User: The target is a DUF3757 domain-containing protein from Gilliamella: MKGKRLYSTMIAIACLASVFSVNAYQIDCPKEMSFKIKFEEIPEGWEISEDKTYTSSFSTLGLFHDKPALKASLVPAKGTIDGQQQKLIWEVNHVKDTVPYYVVCQYGSGVAITKKIDLSMKSCWAVYSEDKDGKQGALHCSVNEAKNLH

The starting design is a 91-residue minibinder: GLKKELKKLKKKVKKFSIKNKKKVLKAIFKVFDEFYDEMPNVEEEIYFKLAFILNKIYHLIQSADDDNIEEVKEELKELIKKALKIVKELE

Predicted structure:
């Protein structure tokens, strides 16, 4: 029974996997969202003129405590403007543990998409910028608490 | 305080244009600072109700352009009024 070489290899692989735990990540809001309009009812004698795909451009992003439908939105701890760039910072420390935070990317025409933020994150910040092609926004999150923000 | 900064924001919104958007954004950021300082012990329902209104104000300021500016200004006035009502009831 000579499995000691096998144990050492498996232990090394497991340790390497542990080292790659997420300490920070970035979520980019798409610059545009495509959608279709669906009518619940069309009056008798009428028909839809065109089955068209519409686009809406990115507007803003925000954070929510629990699902966005519950409307528990977070106020940033800090906001700054430097030229064309805005920075918003949130503390996302879990006071109640297990209730996740969500990012919402908002677009024109009431279009929005959302993603759950990893429970291990303690701070997030958004950086907005604008160029000739429109507005951009990205959320960065870290396992470290927010510090010394202007 | 929070009431004072909301009143300052209300005055800036009356003059809101694309040219002064940065000044209006700085005004809502000061409202955020006061909210963060003054609201830590407020009832959770009231906290998130006010937080939702303030974030909606920010999103409207951000979404303003030459085509929608007058509609945005009217919506901002109504939202700031709602926020002030909540803040006054806490006093």
């Amino acid at each position: 029974m000579k499995g000691k070489r096998l144990y050492s290899t498996m232990i090394a692989i497991a340790c390497l996997a542990s080292v790659f735990s997420v300490n920070a990540y970035q979520i980019d809001c798409p610059k545009e969202m495509s959608f279709k309009i669906k009518f619940e009812e069309i009056p008798e004698g009428w028909e839809i003129s065109e089955d068209k795909t519409y686009t809406s451009s990115f507007s803003t992003l925000g954070l929510f405590h629990d699902k966005p439908a519950l409307k528990a939105s977070l106020v940033p701890a800090k906001g700054t403007i430097d030229g064309q760039q805005q920075k918003l910072i949130w503390e996302v420390n879990h006071v109640k543990d297990t209730v996740p935070y969500y990012v919402v990317c908002q677009y024109g025409s009431g279009v929005a998409i959302t993603k759950k933020i990893d429970l291990s994150m303690k701070s997030c910040w958004a950086v907005y910028s604008e160029d000739k092609d429109g507005k951009q926004g990205a959320l960065h999150c870290s396992v470290n608490e927010a510090k010394n923000l202007h | 305080g929070l009431k004072k900064e909301l009143k300052k924001l209300k005055k800036k919104v009356k003059k809101f244009s694309i040219k002064n958007k940065k000044k209006v954004l700085k005004a809502i950021f000061k409202v955020f600072d006061e909210f963060y300082d003054e609201m830590p012990n407020v009832e959770e329902e009231i906290y998130f109700k006010l937080a939702f209104i303030l974030n909606k104000i920010y999103h409207l300021i951000q979404s303003a352009d030459d085509d929608n500016i007058e509609e945005v200004k009217e919506e901002l006035k109504e939202l700031i009024k709602k926020a002030l009502k909540i803040v006054k009831e806490l006093e």

Where do they meet?

Model: The binder's second and third helices lie against target strand residues, including T60, I81 and L88, and a target loop spanning K71 to P76. All structures and binding effects here are computed, not measured. Each design makes replacements in the best binder so far, called the template.

User: Binder F52 touches target K71, while binder H59 hydrogen-bonds to target T60 and touches Q106. With F to W at position 52 and H to N at position 59, is predicted binding stronger or weaker?

Model: Stronger, so this becomes the template. W52 reaches target F64 as well as K71, and N59 hydrogen-bonds to both target T60 and Q106. The broader ring, the compact amide or both may help.

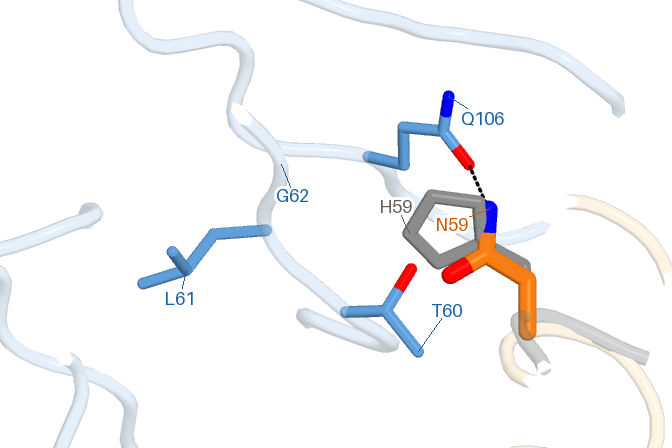
H to N at position 59 near target T60, L61, G62 and Q106, with the old side chain gray, the new orange and target residues blue. These views use one predicted model apiece and draw its polar contacts as dashes; a bond that most other predictions lack is treated as absent in the text.

User: Binder A51 grazes target S73 and V75, and N59 has those hydrogen bonds. Do A to W at position 51 and N to S at position 59 push predicted affinity up or down?

Model: Far down. No reliable pose emerges, so causes are uncertain, but tryptophan may crowd the target loop.

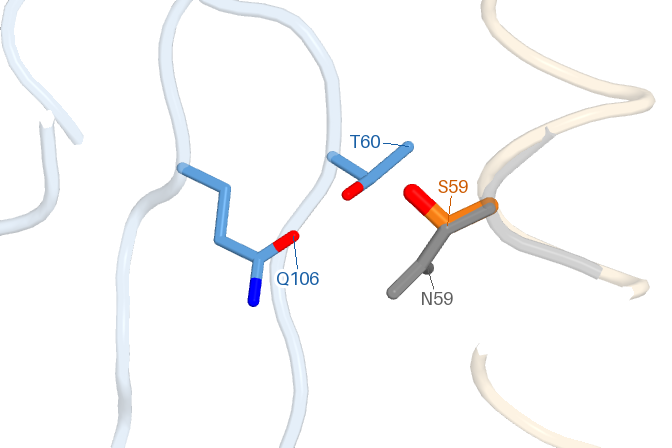
N to S at position 59, overlaid on the template's pose, near target T60 and Q106.

User: Binder F32 rests on target V75 and P76, and W52 on target F64 and K71. Would F to L at position 32 and W to Y at position 52 improve predicted binding?

Model: No, a large setback, with no dependable placement. Both side chains shrink, perhaps leaving nonpolar surface poorly covered.

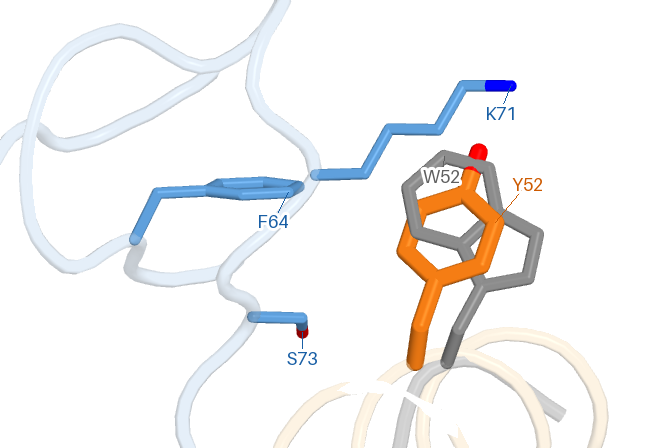
W to Y at position 52 near target F64, K71 and S73.

User: Binder F29 covers target G79, T80, I81, Q86 and L88, and F48 touches target A72. Does predicted binding rise after F to E at position 29 and F to Y at position 48?

Model: No, it falls sharply, and the pose is unresolved. Burying a charge against target I81 and L88 is plausibly costly, though neither replacement is isolated.

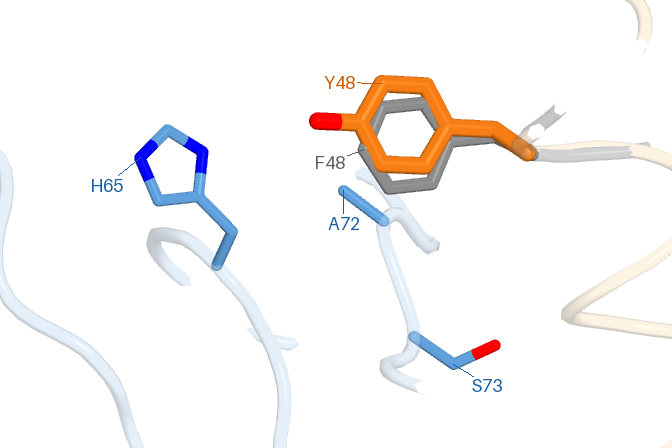
F to Y at position 48, overlaid on the template's pose, near target H65, A72 and S73.

User: With F29 on that patch and A51 skimming the target loop, are F to V at position 29 and A to L at position 51 tolerated?

Model: No, much predicted affinity is lost, and the binder cannot be placed reliably. Valine may reach too little of the patch, or leucine may lack room.

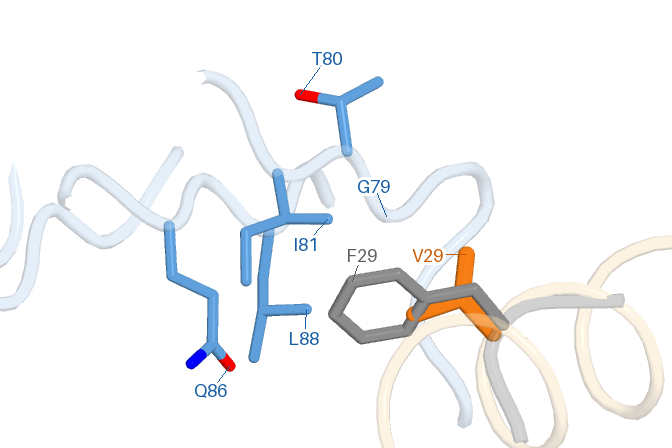
F to V at position 29, overlaid on the template's pose, near target G79, T80, I81, Q86 and L88.

User: Binder K22 leans on target I81, and F32 on target V75 and P76. Do K to Q at position 22 and F to I at position 32 give tighter or looser modelled binding?

Model: Much looser, without a trustworthy pose. Branched isoleucine may fit target P76 less well than a flat ring, though the glutamine could also matter.

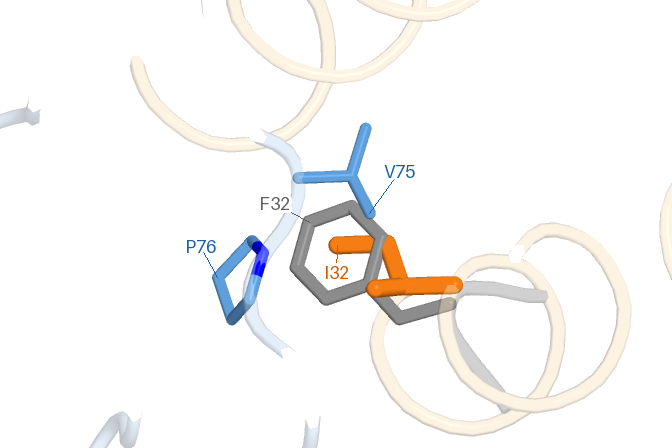
F to I at position 32, overlaid on the template's pose, near target V75 and P76.

User: Take F to Y at position 29 and F to K at position 32, changing the rings on target I81 and P76 respectively. Is the expected binding stronger or weaker?

Model: Far weaker, with no clear docking arrangement. Both replacements bring polar groups to largely nonpolar surfaces, where shedding water may go unrepaid.

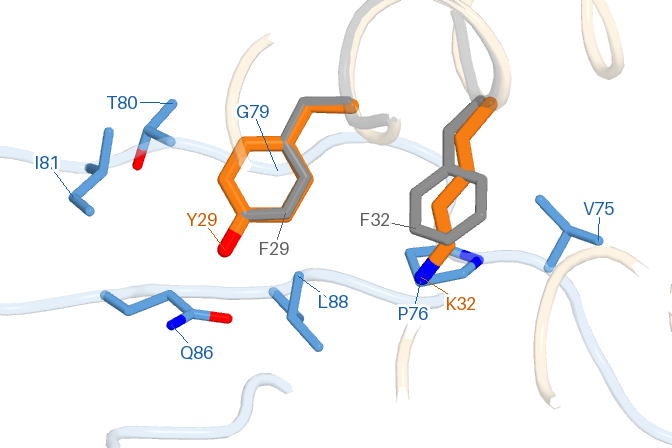
F to Y at position 29 and F to K at position 32, overlaid on the template's pose, near target V75, P76, I81 and L88.

User: Binder F32 covers target V75 and P76, while S63 brushes target S59. Which way do F to M at position 32 and S to N at position 63 move predicted affinity?

Model: Down. M32 keeps both partners, N63 hydrogen-bonds to target S59 and K135, and binder Y36 gains a bond to target E91. However, binder N59 loses its bond to target Q106, and Q62 its packing against target T60. The added bonds apparently cannot offset those losses or the missing ring.

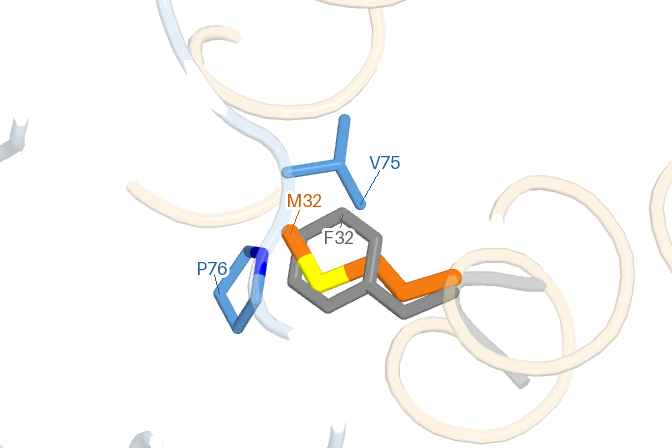
F to M at position 32 near target V75 and P76.

User: Binder F29 spans the patch around target I81, and F48 meets target A72. Would F to L at position 29 and F to I at position 48 improve on the template?

Model: No, a predicted setback. L29 keeps target G79, T80 and I81 but loses Q86 and L88, and I48 hardly reaches target K71 and A72. Thinner packing probably outweighs a new bond from binder Y36 to target E91.

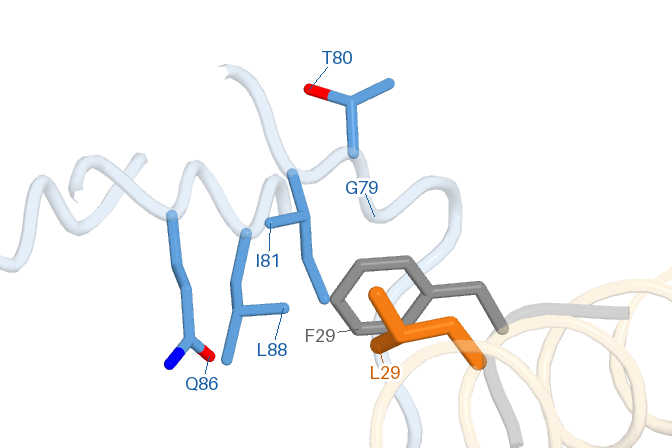
F to L at position 29 near target G79, T80, I81, Q86 and L88.

User: Binder F32 lies on target V75 and P76, and Y36 on target P76 and A77. Determine whether computed binding rises after F to Y at position 32 and Y to H at position 36.

Model: Yes, it rises, and both enter the template. Y32 preserves the ring's contacts. H36 touches target V75, P76 and A77 and hydrogen-bonds to the backbone of the first two, though binder Q62 loses its backbone bond to target K135. Satisfying the loop's backbone while keeping aromatic cover may explain the gain.

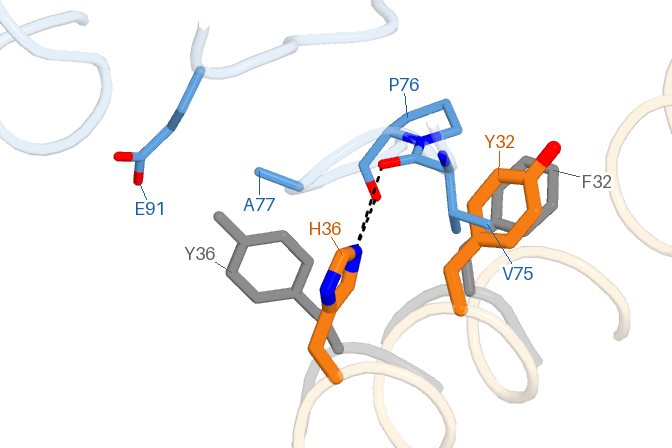
Y to H at position 36 and F to Y at position 32 near target V75, P76, A77 and E91.

User: Binder F48 touches target A72, and N59 hydrogen-bonds to target T60. Are F to D at position 48 and N to L at position 59 tolerated without loss of affinity?

Model: No, predicted affinity drops. D48 makes no lasting contact, and L59 touches target T60 without the hydrogen bond; either could hurt. Binder Q62 regains its bond to target K135, but binder K21 now sits near that like charge.

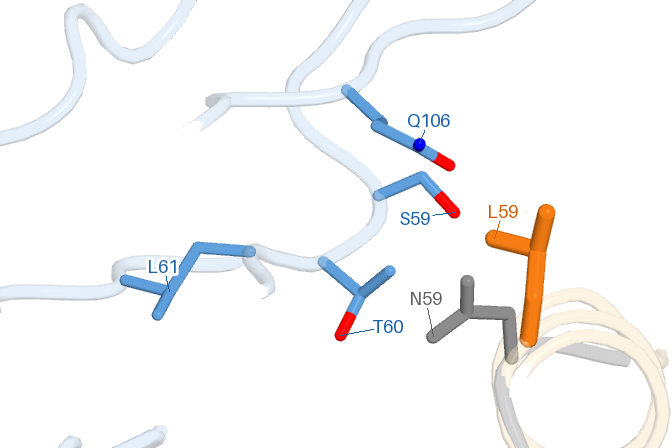
N to L at position 59 near target S59, T60, L61 and Q106.

User: Binder K26 contacts target I81, and Y32 target V75 and P76. With K to R at position 26 and Y to A at position 32, is modelled binding tighter or looser?

Model: Far looser. R26 still meets target I81, but A32 scarcely reaches target V75 and P76, making the lost ring the likelier cause.

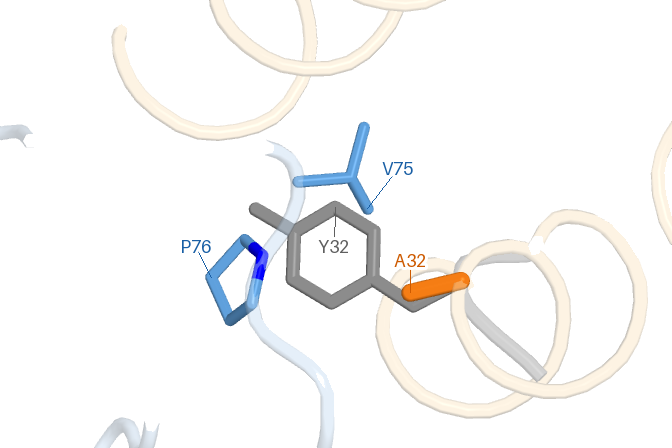
Y to A at position 32 near target V75 and P76.

User: Binder F48 again starts on target A72, and N59 on target T60. Would you expect stronger or weaker binding from F to L at position 48 and N to S at position 59?

Model: Neither; the prediction is comparable, and the template stays. L48 retains target A72, while the serine hydrogen-bonds to target Q106 instead of T60. Other contacts shift too, but preserving nonpolar packing and a polar partner seems sufficient.

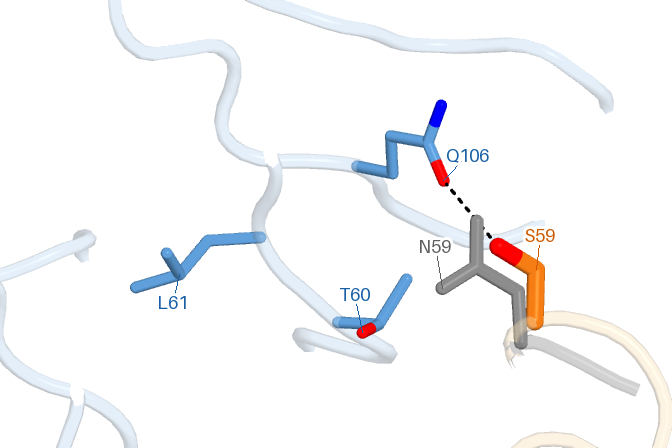
N to S at position 59 near target T60, L61 and Q106.

User: Binder F48 sits against target A72, and K56 has no consistent target contact. Do F to Y at position 48 and K to Q at position 56 send predicted affinity up or down?

Model: Up, and both are carried forward. Y48 still meets target A72 and Q56 has no stable partner on the target, so the contacts do not explain the gain.

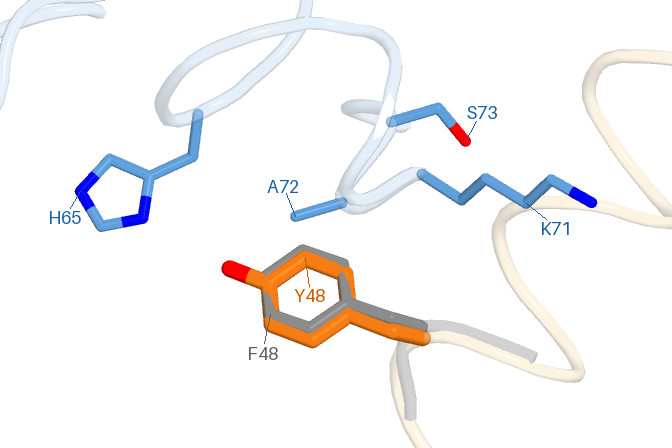
F to Y at position 48 near target H65, K71, A72 and S73.

User: Binder F29 covers target G79, T80, I81 and L88, and Y48 touches target A72. Would F to N at position 29 and Y to V at position 48 improve predicted binding?

Model: No, a major setback, with no credible pose. Small, polar asparagine probably suits its patch poorly, and valine may fall short of target A72.

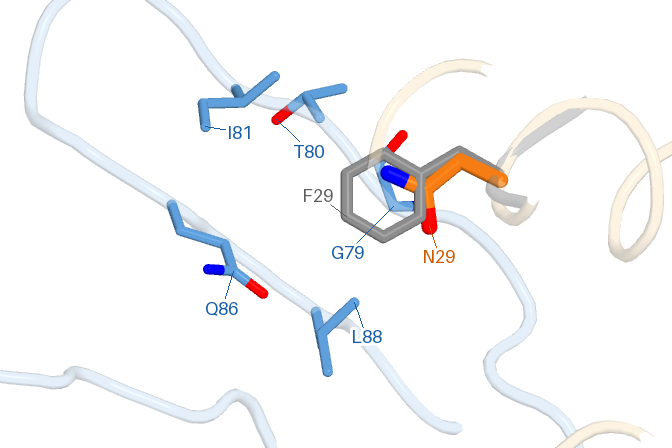
F to N at position 29, overlaid on the template's pose, near target G79, T80, I81, Q86 and L88.

User: Which design is best overall?

Model: The one carrying Y32, H36, Y48, W52, Q56 and N59, predicted to bind far better than the start: GLKKELKKLKKKVKKFSIKNKKKVLKAIFKVYDEFHDEMPNVEEEIYYKLAWILNQIYNLIQSADDDNIEEVKEELKELIKKALKIVKELE

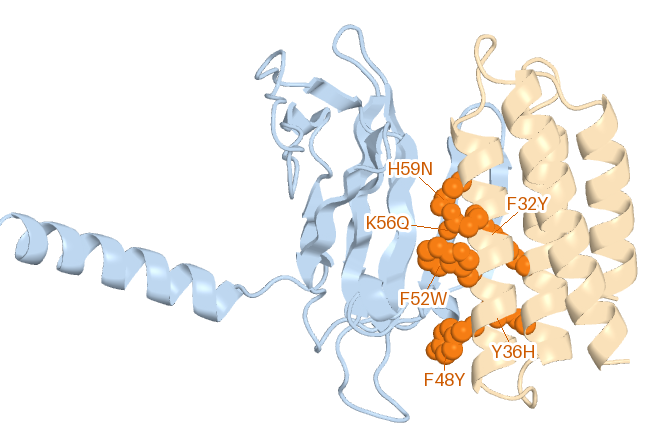
The final complex, target pale blue and binder pale orange, with side chains that differ from the start as orange spheres.

User: What does this target want from a binder?

Model: On the binder's second helix, the predictions favor phenylalanine at 29 over target I81 and L88, an aromatic ring at 32 over target V75 and P76, and, alongside tyrosine at 32, histidine at 36 bonding to that loop's backbone. Binder K22 and L25 add packing against target I81, and F35 against target V75.

On the third helix, they favor tyrosine at 48 against target A72, with phenylalanine or leucine workable, tryptophan at 52 against target F64 and K71, and a small hydrogen-bonding residue at 59. Binder N55 bonds to target S73 and L74, and binder Y58 and Q62 to target Q86, though alternatives there are untested.

The predictions disfavor replacing F29, removing the ring at 32, adding bulk at 51, putting aspartate, valine or isoleucine at 48, and making 59 nonpolar. Because the replacements come in pairs, each single-position preference remains an inference.